A histidine on a strand of the DWNN domain of the mouse E3 ubiquitin-protein ligase RBBP6 marks the site considered here. Together with two leucines and a proline, it forms a largely nonpolar patch bordered by polar and charged loops, against which an antibody Fv is modelled.

Target sequence: VHYKFSSKLNYDTVTFDGLHISLCDLKKQIMGREKLKAADSDLQITNAQTKEEYTDDNALIPKNSSVIVRRIP

Starting Fv: VH: EVQLVQSGAEVKKPGESLKISCKGSGYPSLSLIIGWVRQMPGKGLEWMGMIAVYVGATRYSPSFQGQVTISADKSITTAYLQWSSLKASDTAMYYCAREGYLDGASVLDPWGQGTLVTVSS VL: DIVMTQTPLSSPVTLGQPASISCRSSQSLLTTKGFSALSWLQQRPGQPPRLLIYKASDRFSGVPDRFSGSGAGTDFTLKISRVEAEDVGVYYCMQNMDFPVTFGGGTKVEIK

The predicted pose of the binder on its target:
């Protein structure tokens, strides 16, 4: 999954084995890479091509999708 | 239970358009991914592509890119497979399957009952 | 694309005897989580495929224990310990590691 914070110019990448990652697991990996704490923040994840938001923690995101990330206090 | 119900068999002529459907029931509204699989008569299985129904994201096998259109109507939890101009070589059984997640692994389960498409002059 | 190769193409088996089906992948299917991203499907005559085995060795819900999967990485085996009449059909291996999803060519199990 290629992710970009809306305030940044460039994408970074979360890699994993298999076809899909859950929204919950994707958020955990992004927070870990960005050194964000779950107690202080949540993430809004939007599909970059369709502009639709992933809202269910069990929603599956296909490998190599592009997403836009917003930090939510 | 989770179930996938496909539209009925189709008999078409070359050059005609077609849209077949796969309706899901018993699914959480935002976790449904539908894959389409072709089985030509007497042959094996070929994955054609997928759609994440509620966000509209698609993926196509390179072999089917530009040959079919995969779409969805999230208001009725339905995925579609569509041809603009059928060929006789499109004669096959077409399955939908949920691309799900079980114990940390991607799986294909359940499968729809199949839609037989026959294209002949 | 990950190529999946099954052998044999056909496996005629005496009722009550074992059957063994091989699957080989062109790339390792071993995940960083320590399991292999491989599934086995059964397609009975006139029916859609159904999931039998996932993670190379885990039986799906409702699958009889006469079905077992083994192997890791690139070499996998499905075994039926005692073939029953209802086990007639075509069996496919399938990789769940990367897009596009790919299947083995299938193995027809039939009673001789």
């Amino acid at each position: 999954v290629h992710y970009k914070f809306s305030s940044k110019l460039n994408y970074d990448t979360v890699t994993f084995d298999g076809l899909h990652i859950s929204l919950c697991d994707l958020k955990k990996q992004i927070m870990g890479r960005e050194k964000l704490k779950a107690a202080d923040s949540d993430l809004q994840i939007t599909n970059a091509q369709t502009k639709e938001e992933y809202t269910d923690d069990n929603a599956l995101i296909p490998k190599n999708s592009s997403v836009i990330v917003r930090r939510i206090p | 239970e989770v179930q996938l119900v496909q539209s009925g068999a189709e008999v078409k002529k070359p050059g005609e358009s077609l849209k077949i459907s796969c309706k899901g029931s018993g699914y959480p509204s935002l976790s449904l991914i539908i894959g389409w699989v072709r089985q030509m008569p007497g042959k094996g299985l070929e994955w054609m592509g997928m759609i994440a129904v509620y966000v509209g994201a698609t993926r196509y096998s390179p072999s089917f890119q530009g040959q079919v259109t995969i779409s969805a109507d999230k208001s009725i939890t339905t995925a579609y497979l569509q041809w603009s101009s059928l060929k006789a070589s499109d004669t096959a059984m077409y399955y939908c399957a949920r691309e799900g997640y079980l114990d940390g692994a991607s799986v294909l389960d359940p499968w729809g009952q199949g839609t037989l498409v026959t294209v002949s002059s | 694309d990950i190529v999946m190769t099954q052998t044999p193409l056909s496996s005629p088996v005496t009722l009550g005897q074992p059957a063994s089906i091989s699957c080989r992948s062109s790339q390792s299917l071993l995940t960083t989580k320590g399991f292999s991203a491989l599934s086995w499907l059964q397609q009975r005559p006139g029916q859609p495929p159904r999931l039998l085995i996932y993670k190379a060795s885990d039986r799906f819900s409702g699958v009889p224990d006469r079905f077992s999967g083994s192997g890791a990485g690139t070499d996998f085996t499905l075994k039926i310990s005692r073939v029953e009449a209802e086990d007639v059909g075509v069996y496919y291996c399938m990789q769940n590691m990367d897009f596009p999803v790919t299947f083995g060519g299938g193995t027809k199990v039939e009673i001789k």

Every structure and effect described below is a prediction, and none rests on a binding measurement. Antibody residues are marked HC (heavy chain) or LC (light chain) and numbered sequentially along each chain; unmarked residues belong to the target. Each design is compared with the parent sequence, the best one up to that point.

## Design 1: HC I33V

HC I33, in CDR-H1, rests against H20 and L60. Shortening it to valine slightly reduces predicted binding. Valine only grazes both residues, suggesting that the missing methyl group supplies useful packing.

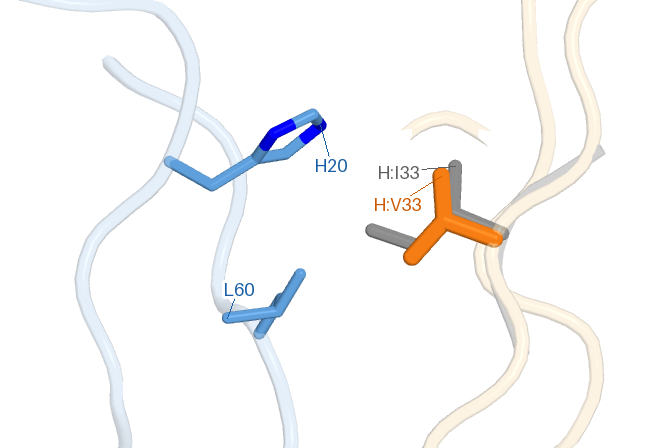
HC I33V, with the old side chain in gray, the new one in orange, and target residues H20 and L60 in blue. The close-ups each come from a single predicted structure, whose polar contacts are dashed; the text follows the consensus of the predictions, so the two can differ.

## Design 2: HC I33V, HC A57F, LC N96S

The same valine is combined with substitutions at HC A57, which scarcely reaches N47 and T50 from CDR-H2, and LC N96, which touches L19 from CDR-L3. Predicted binding is essentially unchanged. The phenylalanine covers N47, Q49, P62 and S65, perhaps offsetting the valine, while the serine still meets L19.

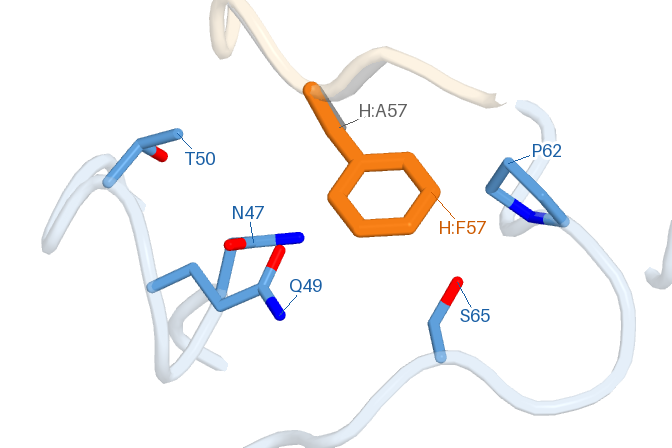
HC A57F beside N47, Q49, T50, P62 and S65.

## Design 3: HC A57F

Here only the alanine near N47 and T50 is replaced, and predicted binding stays level. The ring lies against N47, Q49 and P62, but covering polar amides may cost about as much as the packing returns.

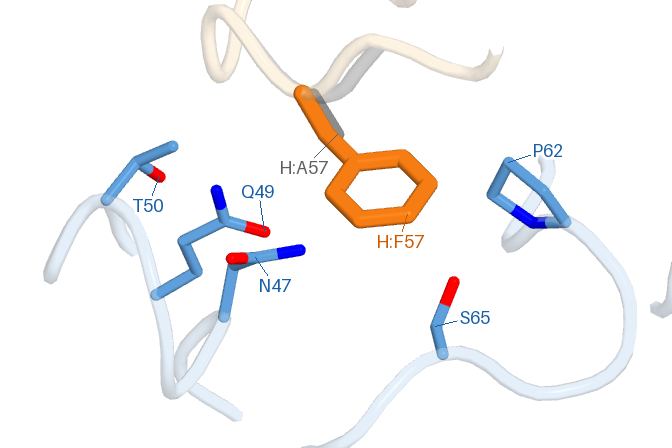
HC A57F with N47, Q49 and P62.

## Design 4: HC V55S, HC Y101H, LC T32Y

HC V55 contacts E52 and Y54, HC Y101 leans on L60, and LC T32 hydrogen-bonds to D17 through both backbone and side chain. The design is a poorer predicted binder. Although the histidine adds a bond to the H20 backbone, the serine loses E52 and the new tyrosine gives up the side-chain bond to D17. Either loss could be responsible.

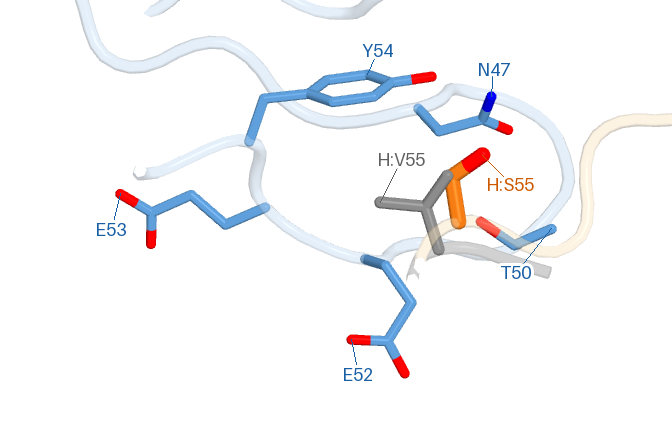
HC V55S near T50, E52 and Y54.

## Design 5: HC A57F, LC A37L, LC N96S

Two earlier substitutions are joined by one at LC A37, a CDR-L1 residue with no stable target contact. Predicted binding is improved, and this becomes the parent sequence. The leucine reaches D17, while the phenylalanine and serine pack much as before. Since those two have appeared in neutral designs, the leucine is the likeliest contributor, though it is not tested alone.

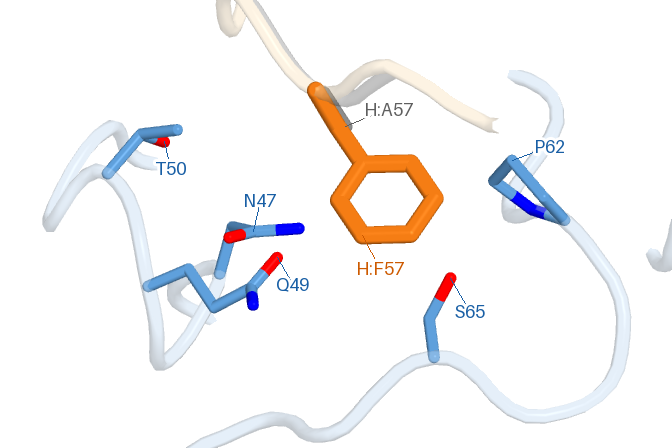
HC A57F facing N47, Q49, P62 and S65.

## Design 6: HC L30K, HC I33V, HC A52V

HC L30 touches D56, HC I33 spans H20 and L60, and HC A52 makes no lasting contact. The result is a large predicted gain, and all three substitutions enter the parent sequence. HC V52 now meets P62, HC V33 retains L60, and HC K30 brushes T55, D56 and A59. Nonpolar packing on the proline and a positive charge near D56 are plausible causes, but cannot be separated.

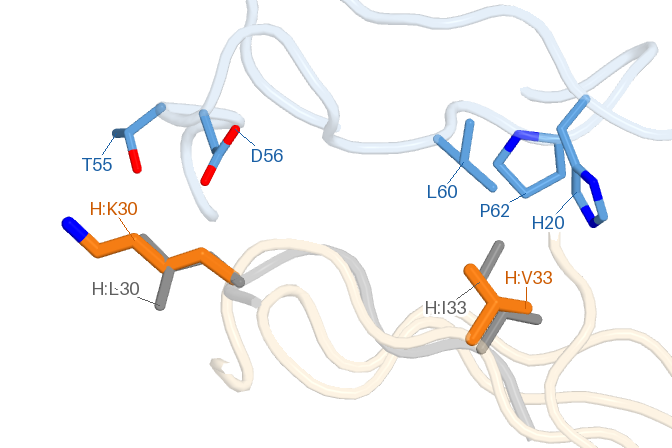
HC I33V and HC L30K with H20, T55, D56, L60 and P62.

## Design 7: HC S31V, HC V33M, LC L37E

HC S31 lies at the fringe of N58 and A59, HC V33 touches L60, and LC L37 touches D17. Predicted binding is about the same. The valine reaches D56 and N58, the methionine spans H20, L60 and P62, and the glutamate meets G18. HC E99 loses its hold on H20, which may cancel these additions.

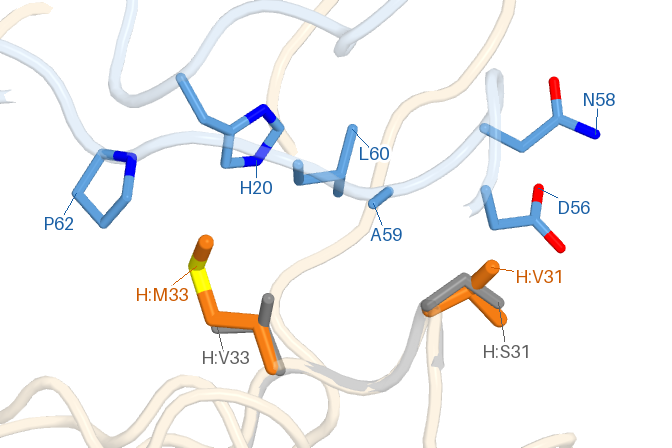
HC V33M and HC S31V with H20, D56, N58, L60 and P62.

## Design 8: HC Y101I

In CDR-H3, HC Y101 sits against L60. With isoleucine there, predicted binding is slightly stronger, and the substitution is carried forward. The L60 contact persists, while HC K30 settles against D56 and LC F99 against H20. A compact aliphatic side chain apparently suffices beside the leucine.

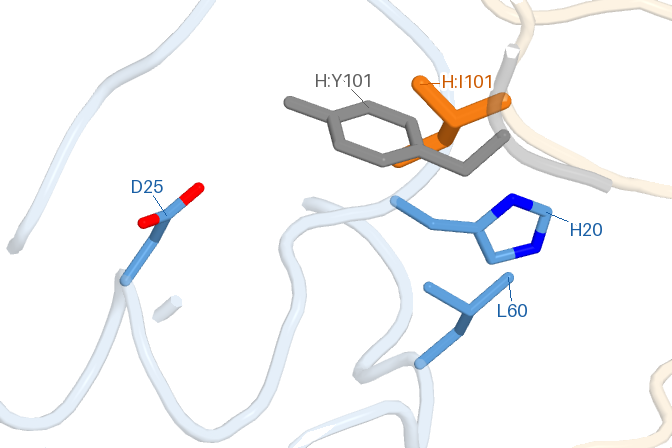
HC Y101I with H20, D25 and L60.

## Design 9: LC F99V

The ring of LC F99, in CDR-L3, contacts L19, H20 and P62. Valine leaves predicted binding effectively unchanged, despite only skimming L19. New contacts from HC V33 to H20 and HC R59 to N64 may compensate.

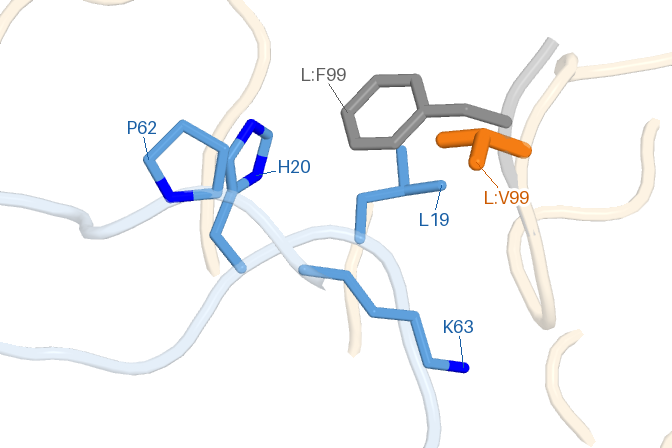
LC F99V beside L19, H20, P62 and K63.

## Design 10: HC E99F

HC E99, in CDR-H3, lies against H20 and hydrogen-bonds to it. Predicted binding is weaker with phenylalanine. The ring contacts L19 and H20 but cannot replace that bond, and HC S106 also loses its bond to the L19 backbone. The histidine seems to favor a polar partner here.

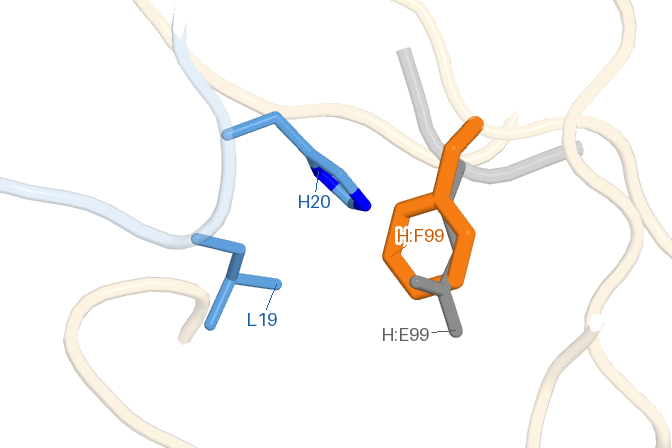
HC E99F next to L19 and H20.

## Design 11: HC Y54H, HC F57D, LC T32S

HC Y54 grazes E53 and T55; HC F57 covers N47, Q49, P62 and S65; and LC T32 bonds twice to D17. A slight predicted loss follows. The histidine stays peripheral, the serine keeps both bonds, and the aspartate trades packing for hydrogen bonds to N47 and S65. Those bonds may not repay the cost of partly burying a charge.

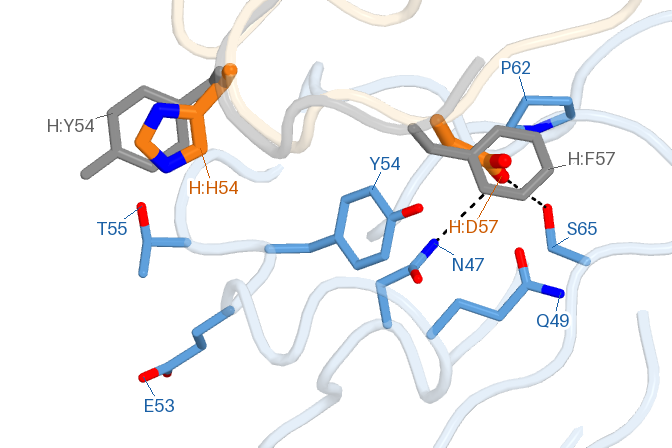
HC F57D and HC Y54H with N47, Q49, E53, P62 and S65.

## Design 12: HC S106W, LC D98Y, LC F99I

HC S106 hydrogen-bonds to the L19 backbone, LC D98 forms a salt bridge with K63, and LC F99 contacts L19, H20 and P62. Predicted binding is greatly reduced. The tryptophan bonds to H20 instead, the tyrosine abandons K63, and the isoleucine retains only L19. Because LC F99V is tolerated, the lost backbone bond and salt bridge are the likelier causes.

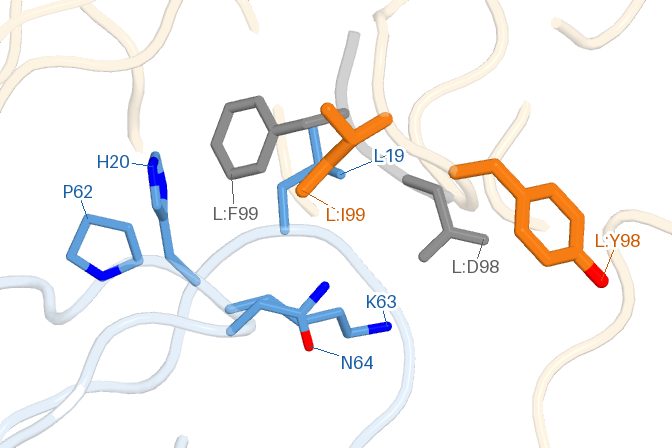
LC F99I and LC D98Y with L19, H20, P62 and K63.

## Design 13: HC K30I, HC V55Y, LC T32R

HC K30 touches D56, HC V55 bonds through its backbone to T50, and LC T32 engages D17. This is a much poorer predicted binder. The isoleucine keeps the D56 contact without the charge, and the tyrosine exchanges the T50 bond for one to the T55 backbone. The arginine gains T15, F16 and a salt bridge with D17. The lost charge or poorly accommodated bulk may outweigh these additions.

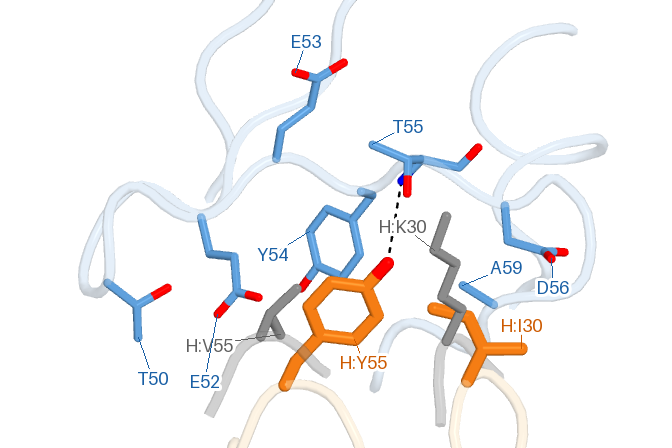
HC V55Y and HC K30I with T50, E52, Y54, T55 and D56.

## Design 14: LC S96L

LC S96 rests against L19, and leucine in its place brings neither a predicted gain nor a loss. It touches L19 just as serine and asparagine do, suggesting a permissive position.

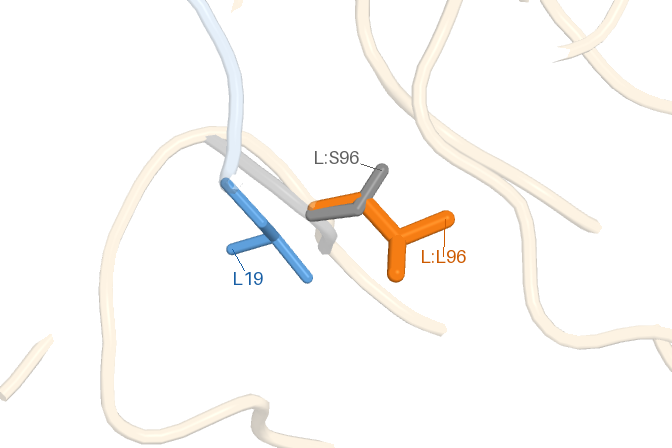
LC S96L beside L19.

## Design 15: HC V55K, LC T31Y, LC D98N

HC V55 sits among T50, E52 and Y54, LC T31 touches D17, and LC D98 pairs with K63. Predicted binding is far weaker. The complex cannot be modelled reliably, so contacts offer no explanation, although asparagine lacks the charge needed for the salt bridge.

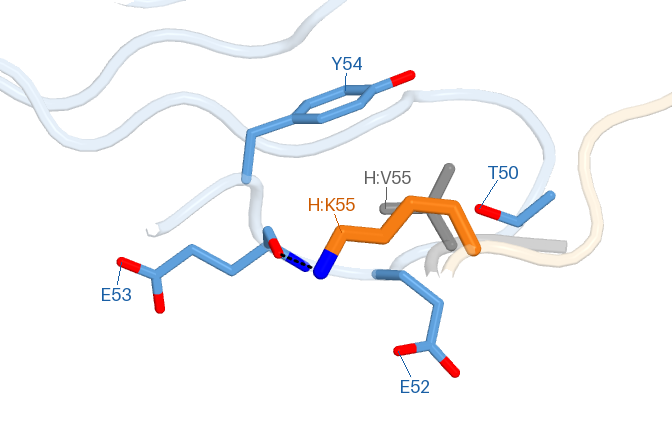
HC V55K with T50, E52, E53 and Y54.

## Design 16: HC K30L, HC E99S, LC T31Y

The three original residues contact D56, H20 and D17, respectively. Replacing them reduces predicted binding. The leucine and tyrosine keep those partners, while the serine bonds to H20 without packing against it. A hydrogen bond alone may not replace the glutamate, though removing the lysine or adding the tyrosine could also contribute.

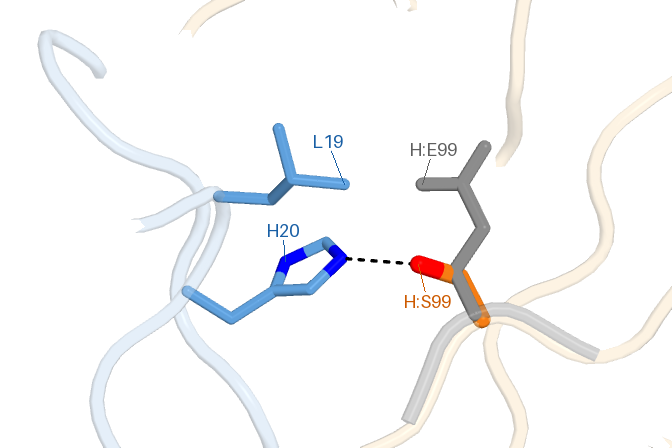
HC E99S with L19 and H20.

## Preferences of the site

Design 8 is the best of the series and a far better predicted binder than the starting Fv. It carries HC L30K, HC I33V, HC A52V, HC A57F, HC Y101I, LC A37L and LC N96S.

Final Fv: VH: EVQLVQSGAEVKKPGESLKISCKGSGYPSKSLVIGWVRQMPGKGLEWMGMIVVYVGFTRYSPSFQGQVTISADKSITTAYLQWSSLKASDTAMYYCAREGILDGASVLDPWGQGTLVTVSS VL: DIVMTQTPLSSPVTLGQPASISCRSSQSLLTTKGFSLLSWLQQRPGQPPRLLIYKASDRFSGVPDRFSGSGAGTDFTLKISRVEAEDVGVYYCMQSMDFPVTFGGGTKVEIK

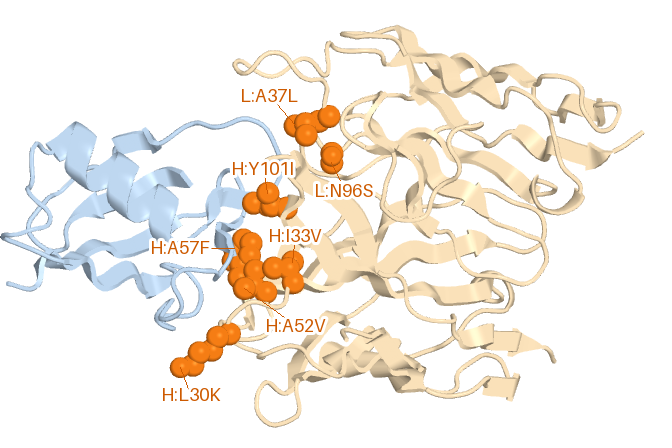
The final complex, with the target in pale blue, the binder in pale orange, and side chains that differ from the start as orange spheres.

The predictions favor moderately sized aliphatic side chains over L60 and P62, as supplied by HC V33, HC V52 and HC I101. They also favor HC K30 near D56 and LC L37 near D17, although these, like HC V52, are supported only in combination. Around this packing, the preferred designs keep their polar pairings: HC E99 with H20, HC S106 with the L19 backbone, LC D98 with K63, and a small hydroxyl residue at LC 32 with D17.

LC 96 tolerates varied side chains, and LC 99 accepts valine. By contrast, every design that replaces HC V55, HC E99 or LC D98 shows a predicted loss, though only HC E99F is tested alone. The predictions therefore favor retaining these residues and avoiding bulky replacements that add contact at the expense of an existing hydrogen bond or salt bridge.